# Mutating a minibinder against a VapC toxin

The starting design is a 72-residue minibinder, two helices joined by a loop, with no settled position on its target, a Rhizobium VapC family toxin from a type II toxin-antitoxin system.

Target: MYLLDTNVLSEFRRLTLRRGSKSVQAWAESVSSKSLYLSSITIFEIEVGIQSLEAKDPTGAENIRQWLQNHVLREFGPRILPFDVEEALVCARLSADRTRPFRDMQIAATAMHAGFSLVTRNIKDFEGLPVPLLNPFDISI

Starting design: SEKEKIEKRIKELEKRLKELEEIYKEVKKKLEEALKKGGENASEQFLSMAAENLEFNMMNIEKQIKELKEKQ

The predicted pose of the binder on its target:
């Protein structure tokens, strides 16, 4: 079971728009769609991105909003993991040294609490944490 | 003029629609190929999501073009 970070989810969207990584495409072909999970923090990040884009590119913001509302939320549904009390307690333990951004720690804590691998491009941001990591941008295929 | 602004907007939307139609053809081709391989992988699911999203966006652009042409 895999928890995707926000950048990896965005890369899946880019693959369909001719801009994606061949490594991520090959990995996506190798895994079941049912093995992929999202954090509610990722949903928050996407919505913030839509709101910040609205004034600059309303057509682009509407495209992302439609994708979020009608496809991401629908297709992932029960595979969108909450950030609740138990995840917060795990997150607090991981953040004791206060050297990492809280949002990264929230996603990592969600993966750890669920017992999932965290799928991220930025392995270095999570090194030393007791969470399995996978970088689909740099997989030997 | 207002007429020139409407004509410019229609032209922008028609260009965007044509761009999306090209992407849609490629996505449908990739989806068909993925389904021949048995489907149910993450790539197939995201291709299916992308195809539906493109259909929705193209329909909305077509609707906007129709509405603007009615103002001319």
């Amino acid at each position: 079971m895999y928890l995707l970070d926000t950048n990896v989810l965005s890369e899946f969207r880019r693959l369909t728009l001719r801009r994606g990584s061949k490594s991520v495409q090959a990995w996506a072909e190798s895994v079941s769609s049912k093995s992929l999970y999202l954090s509610s923090i990722t949903i928050f990040e996407i919505e913030v991105g839509i709101q910040s884009l609205e004034a600059k590119d309303p057509t682009g913001a509407e495209n992302i909003r439609q994708w979020l509302q009608n496809h991401v939320l629908r297709e992932f549904g029960p595979r969108i993991l909450p950030f609740d009390v138990e995840e917060a307690l795990v997150c607090a333990r991981l953040s004791a040294d206060r050297t990492r951004p809280f949002r990264d720690m929230q996603i990592a804590a969600t993966a750890m609490h669920a017992g999932f691998s965290l799928v991220t491009r930025n392995i270095k941001d999570f090194e030393g944490l007791p969470v399995p990591l996978l970088n689909p941008f740099d997989i030997s295929i | 003029s207002e007429k020139e602004k409407i004509e410019k907007r229609i032209k922008e939307l028609e260009k965007r629609l044509k761009e999306l139609e090209e992407i849609y053809k490629e996505v449908k081709k990739k989806l068909e190929e993925a389904l021949k391989k048995g489907g149910e992988n993450a790539s197939e699911q995201f291709l299916s999501m992308a195809a539906e999203n493109l259909e929705f966006n193209m329909m909305n652009i077509e609707k906007q073009i129709k509405e603007l042409k009615e103002k001319q």

All structures and binding effects here are computed predictions, not experimental findings. Each design mutates the template, the best binder so far, and is compared with it. Residues belong to the binder unless marked as the target's.

## Glu40Asp/Leu47Pro

Does Glu40Asp/Leu47Pro lose or gain affinity?

Result: It loses predicted affinity. Neither design docks convincingly, so contacts cannot explain this, though proline may disrupt the second helix.

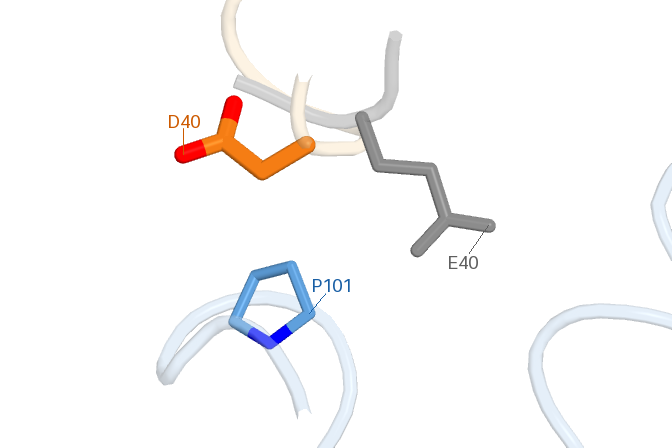
Glu40Asp near target Pro101, with the old binder overlaid on the new pose (old side chain gray, new orange, target blue). Here and below, any dashes link polar atoms that lie close in one sampled model; the discussion ignores those that don't recur across predictions.

## Ala50Gly

Is Ala50Gly deleterious to binding?

Result: No, it is predicted to be highly advantageous, and becomes the template. The binder now docks in a defined position, with Gly50 just grazing target Thr16. Removing the methyl group may let the second helix approach closely.

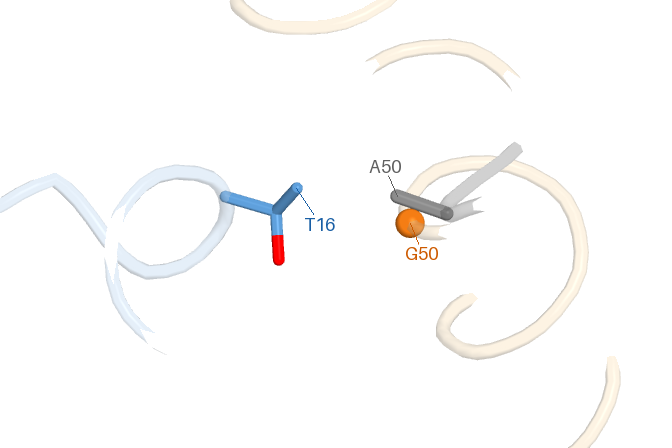
Ala50Gly beside target Thr16.

## Asn41Phe/Gln45Asp

Does Asn41Phe/Gln45Asp affect binding?

Result: It seems to: modelled binding weakens sharply. Loop residue Asn41 rests on target Glu29 and second-helix Gln45 on target Ser33, but the mutant has no reliable placement. Phenylalanine's bulk or aspartate's charge near target Glu75 could be responsible.

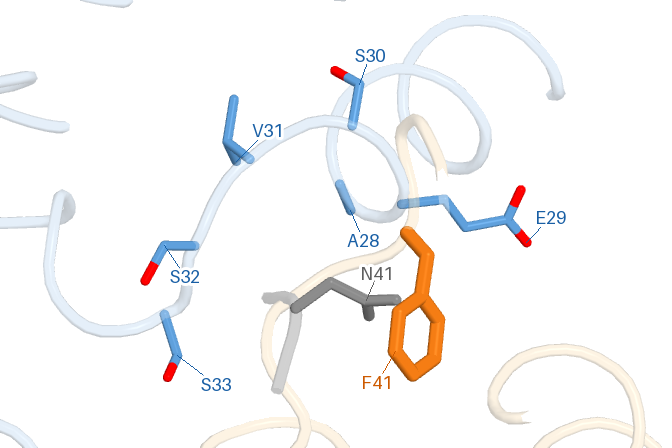
Asn41Phe overlaid on the earlier pose, beside target Ala28 through Ser33.

## Gln45Arg/Phe56Val

Should we expect Gln45Arg/Phe56Val to improve the binder?

Result: No, expect a decline. Arg45 adds a salt bridge to target Glu75. However, where Phe56 covers target Glu62, Asn63 and Gln66, the smaller valine scarcely reaches the last, and Glu52 and Asn53 lose hydrogen bonds. These losses probably outweigh the bridge.

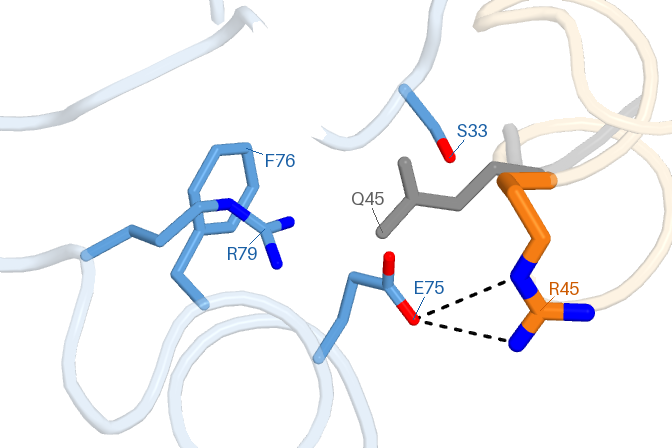
Gln45Arg with target Ser33, Glu75, Phe76 and Arg79.

## Asn41Thr/Asn57Met

Is Asn41Thr/Asn57Met an improvement or a regression?

Result: A predicted improvement, and the new template. Position 41 still meets target Glu29, and second-helix position 57 target Asn63. Asn53 gains a hydrogen bond to target Arg13, while Ser43 loses one to target Gln25. The contacts single out neither mutation.

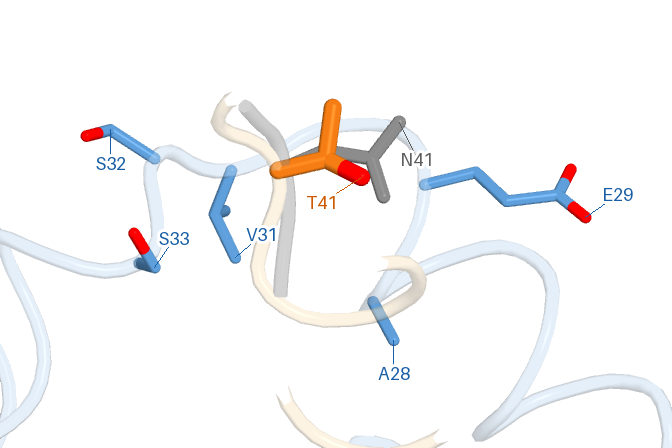
Asn41Thr with target Glu29 and its neighbors.

## Glu40Val/Ala42Ser

What happens to binding with Glu40Val/Ala42Ser?

Result: Predicted binding gets weaker. Val40 keeps only one of the loop position's hydrogen bonds to target Ser33. Ser42, starting the second helix, adds hydrogen bonds to the target backbone but loses alanine's packing against target Leu36. That site may prefer a nonpolar group.

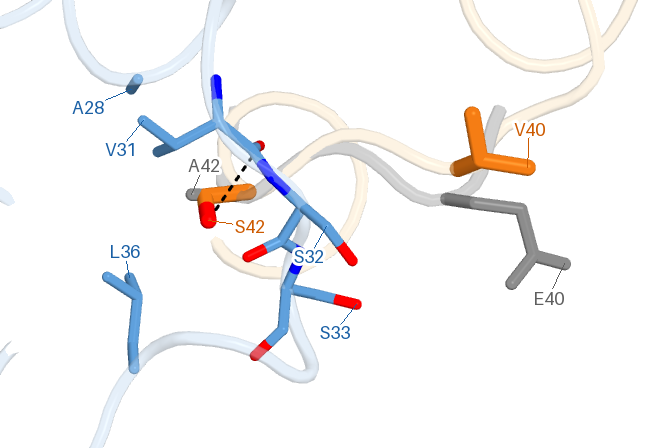
Glu40Val/Ala42Ser with target Ala28, Val31, Ser32, Ser33 and Leu36.

## Val27Asn/Gln45Met

Does Val27Asn/Gln45Met lose or gain affinity against the template?

Result: It gains computed affinity, and both mutations carry forward. On the first helix, Asn27 replaces valine's packing on target Thr16 with a hydrogen bond to its backbone. Met45 retains target Ser33 and reaches target Glu75 and Phe76, whose ring plausibly suits a flexible, nonpolar neighbor. Either mutation could be responsible.

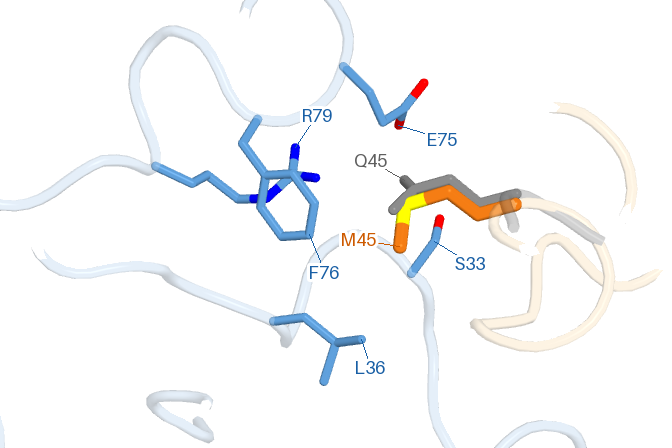
Gln45Met with target Ser33, Glu75 and Phe76.

## Ile23Gln/Asn53Met

Is Ile23Gln/Asn53Met deleterious?

Result: Yes, it is predicted to be. Asn53 hydrogen-bonds to the target's Arg13, Gln66 and Asn63 backbone, whereas methionine only packs against target Arg13 and Trp67. On the first helix, Gln23 gives up most of isoleucine's contact with target Leu17 and Arg18, and Asn27 loses its hydrogen bond. Both sites may contribute.

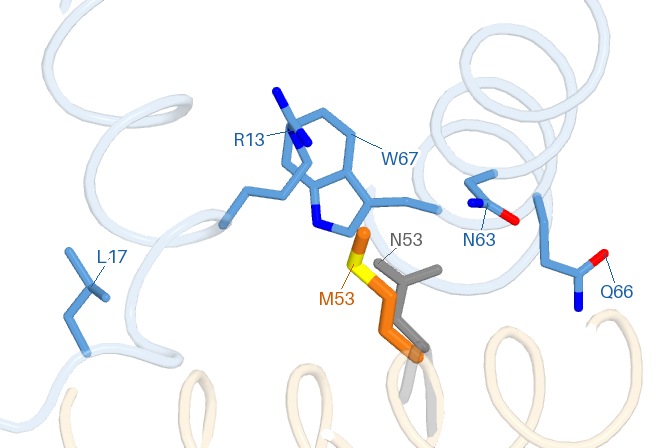
Asn53Met with target Arg13, Asn63, Gln66 and Trp67.

## Thr41Ser/Asn53His

Does Thr41Ser/Asn53His change how well the binder binds?

Result: Apparently so: predicted binding weakens. Ser41 still meets target Glu29. His53 preserves the hydrogen bonds to target Arg13 and Gln66 but loses the one to target Asn63's backbone, suggesting that asparagine fits this polar site more precisely.

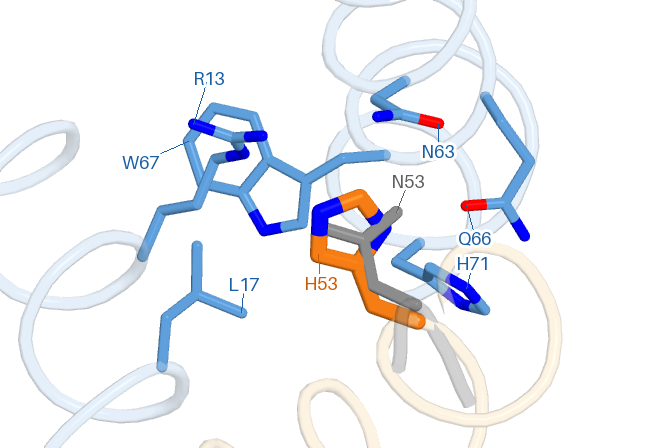
Asn53His with target Arg13, Asn63, Gln66 and Trp67.

## Lys30Arg/Glu40Gln

If we introduce Lys30Arg/Glu40Gln, should the binder improve?

Result: No, expect no meaningful change; the template stays. First-helix position 30 trades a glancing contact with target Gln25 for a hydrogen bond to target Ser21's backbone, and salt bridges appear elsewhere without evident benefit. Gln40 keeps the backbone hydrogen bond to target Ser33, which needs no glutamate.

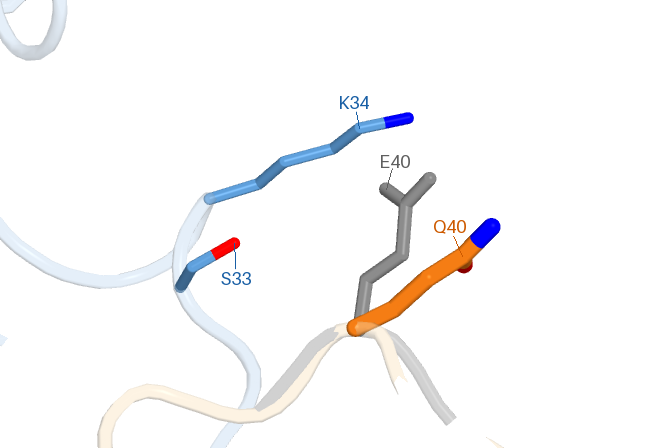
Glu40Gln beside target Ser33 and Lys34.

## Ala42Ile/Gln64Arg

Is Ala42Ile/Gln64Arg an improvement or a regression?

Result: Neither; it is predicted to perform on par and is not kept. Ile42 retains alanine's contacts and adds packing against target Trp27 and Val31, so a larger nonpolar group seems to fit. Late in the second helix, Arg64 loses glutamine's faint contact with target Thr59.

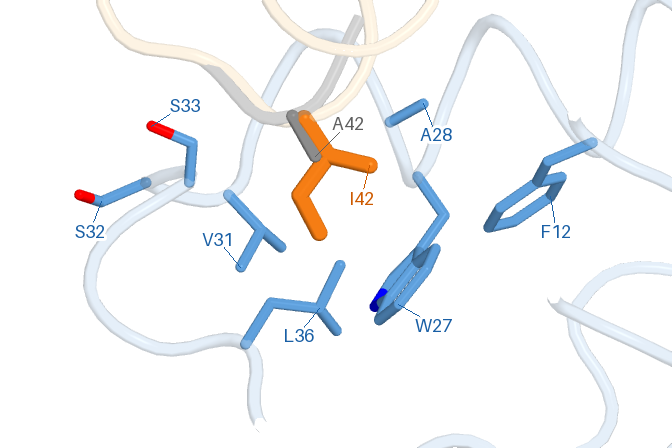
Ala42Ile with target Trp27, Ala28, Val31 and Leu36.

## Glu52Arg

What happens if we go with Glu52Arg?

Result: Predicted binding is roughly unchanged, and the template stays. Arginine loses glutamate's hydrogen bond to target His71 but still lies against it. Neither that bond nor the negative charge appears essential.

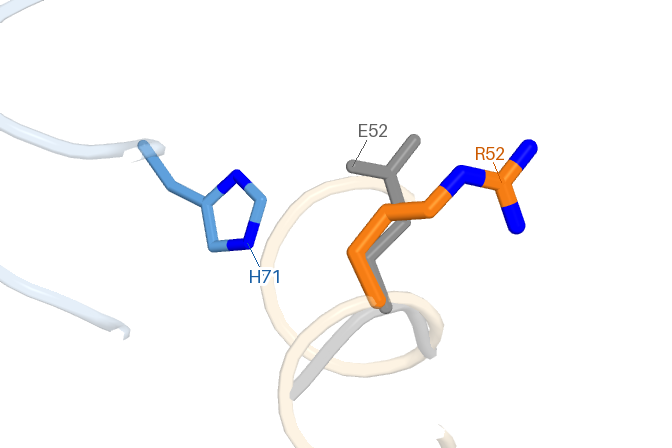
Glu52Arg beside target His71.

## Thr41Gln/Ser43Lys

Does Thr41Gln/Ser43Lys gain or lose affinity?

Result: It loses a great deal of predicted affinity. In the template, both residues touch target Glu29, and Ser43 lies backbone to backbone with target Ala28. The mutant has no dependable pose, perhaps because longer side chains crowd this close approach.

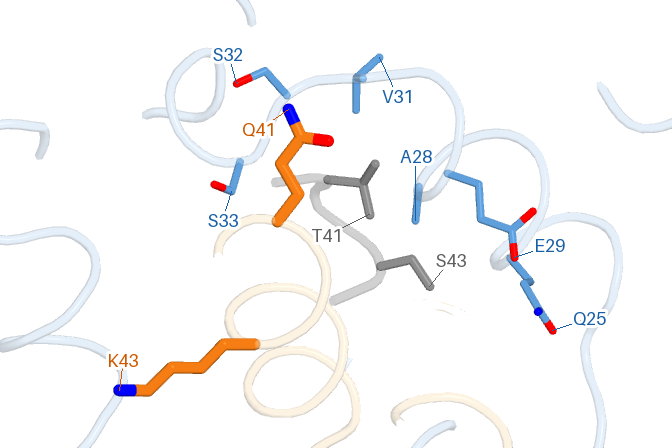
Thr41Gln/Ser43Lys overlaid on the earlier pose, near target Gln25, Ala28 and Glu29.

## Leu54Phe/Phe56His

Is Leu54Phe/Phe56His harmful to binding?

Result: Yes, according to the prediction. Phe54 keeps target Leu17 and adds target Thr16, while His56 keeps phenylalanine's partners and hydrogen-bonds to target Glu62. Met57, however, loses contact with target Leu17. These mixed changes do not clearly explain the decline.

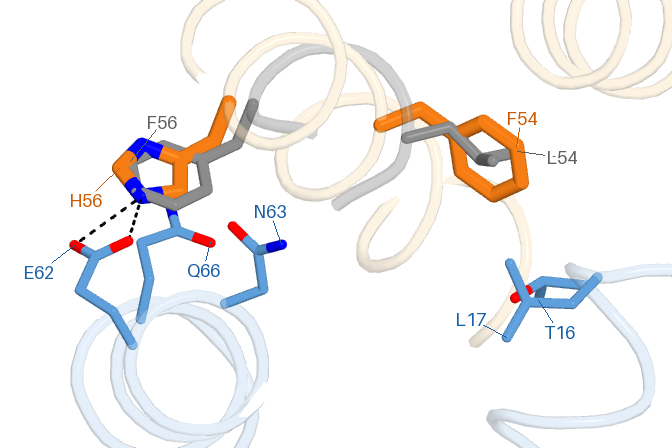
Leu54Phe/Phe56His with target Thr16, Leu17, Glu62, Asn63 and Gln66.

## Leu47Trp/Glu52Ala

Does Leu47Trp/Glu52Ala affect binding?

Result: It seems to: modelled binding improves, giving a new template. Leu47 only brushes target Thr16, whereas tryptophan's broad ring spans target Leu15, Thr16 and Gln25. Ala52 touches target His71 without the hydrogen bond, and Met45 gains target Phe12. Added packing is a plausible cause, though neither mutation is tested alone.

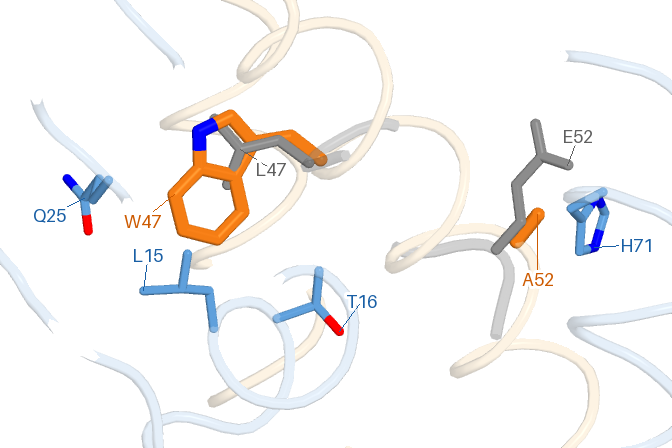
Leu47Trp/Glu52Ala with target Leu15, Thr16, Gln25 and His71.

## Thr41Arg/Gln64His

Should Thr41Arg/Gln64His improve the binder?

Result: No, expect a decline. Thr41 sits against target Glu29, while arginine merely skims target Ala28 through Ser33. His64 loses a light touch on target Thr59. Looser packing at the loop may be the cost.

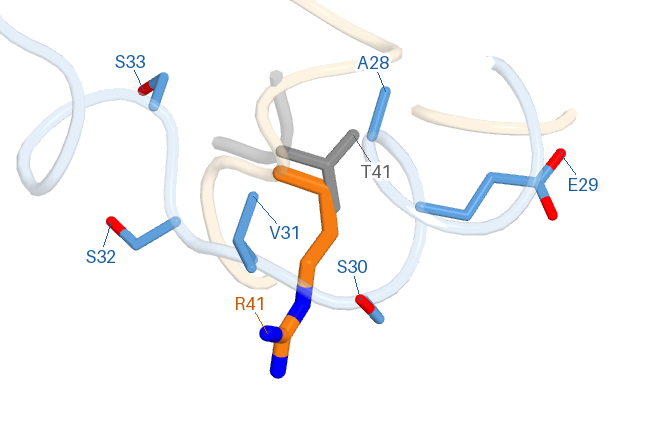
Thr41Arg along target Ala28 through Ser33.

## Asn27Arg

What does Asn27Arg do to binding?

Result: Predicted binding gets much weaker. Arginine bonds to the backbone of target Leu15, giving up asparagine's bond and packing with target Thr16. Glu22 and Glu26 lose their salt bridges to target Arg18, and Met45 loses target Phe12. The long, positive side chain may displace the first helix.

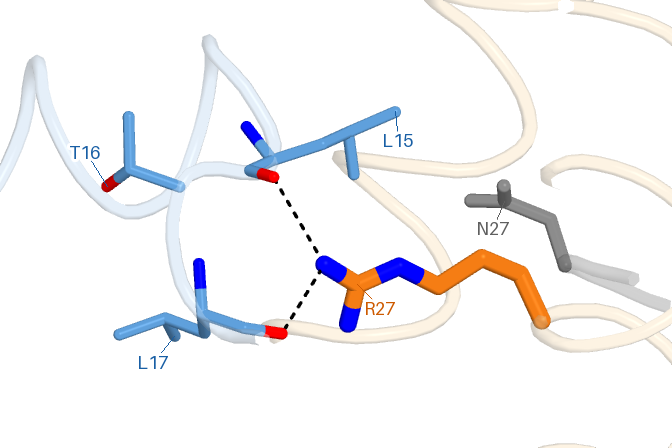
Asn27Arg with target Leu15, Thr16 and Leu17.

## Val27Asn/Asn41Thr/Gln45Met/Leu47Trp/Ala50Gly/Glu52Ala/Asn57Met

The best design overall carries these seven mutations. It has a confidently modelled interface and is predicted to bind far better than the start.

Final design: SEKEKIEKRIKELEKRLKELEEIYKENKKKLEEALKKGGETASEMFWSMGAANLEFMMMNIEKQIKELKEKQ

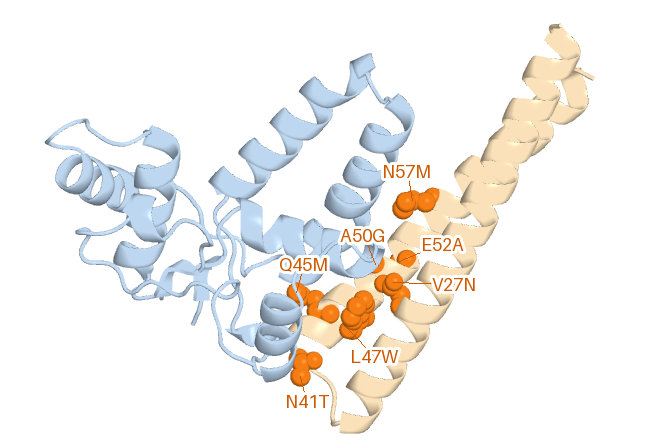
The final complex, with the target pale blue, the binder pale orange and mutated side chains as orange spheres.

## What this target wants

The predictions favor a second helix lying close to the target, with glycine at 50, the only gain traced to a single mutation. Around it they favor large nonpolar side chains: Met45 and Phe46 against target Phe12, Trp47 across target Leu15 and Thr16, Met49 against target Trp67, Leu54 on target Leu17, and Phe56 and Met57 over target Asn63. Asn53 supplies the central hydrogen bonds, while position 52 is tolerant.

Positions 40 to 43 hold the target largely through backbone hydrogen bonds, with compact Thr41 and Ser43 and a nonpolar residue at 42 favored. On the first helix, the preferred arrangement is Asn27 at target Thr16, with acidic residues at 22 and 26 facing target Arg18.

The predictions argue against arginine at 27. Less certainly, because these mutations come in pairs, they disfavor bulky residues at 41 and 43, charge at 45, proline at 47, and replacing Asn53 or Phe56. An extra hydrogen bond or salt bridge does not by itself promise better predicted binding.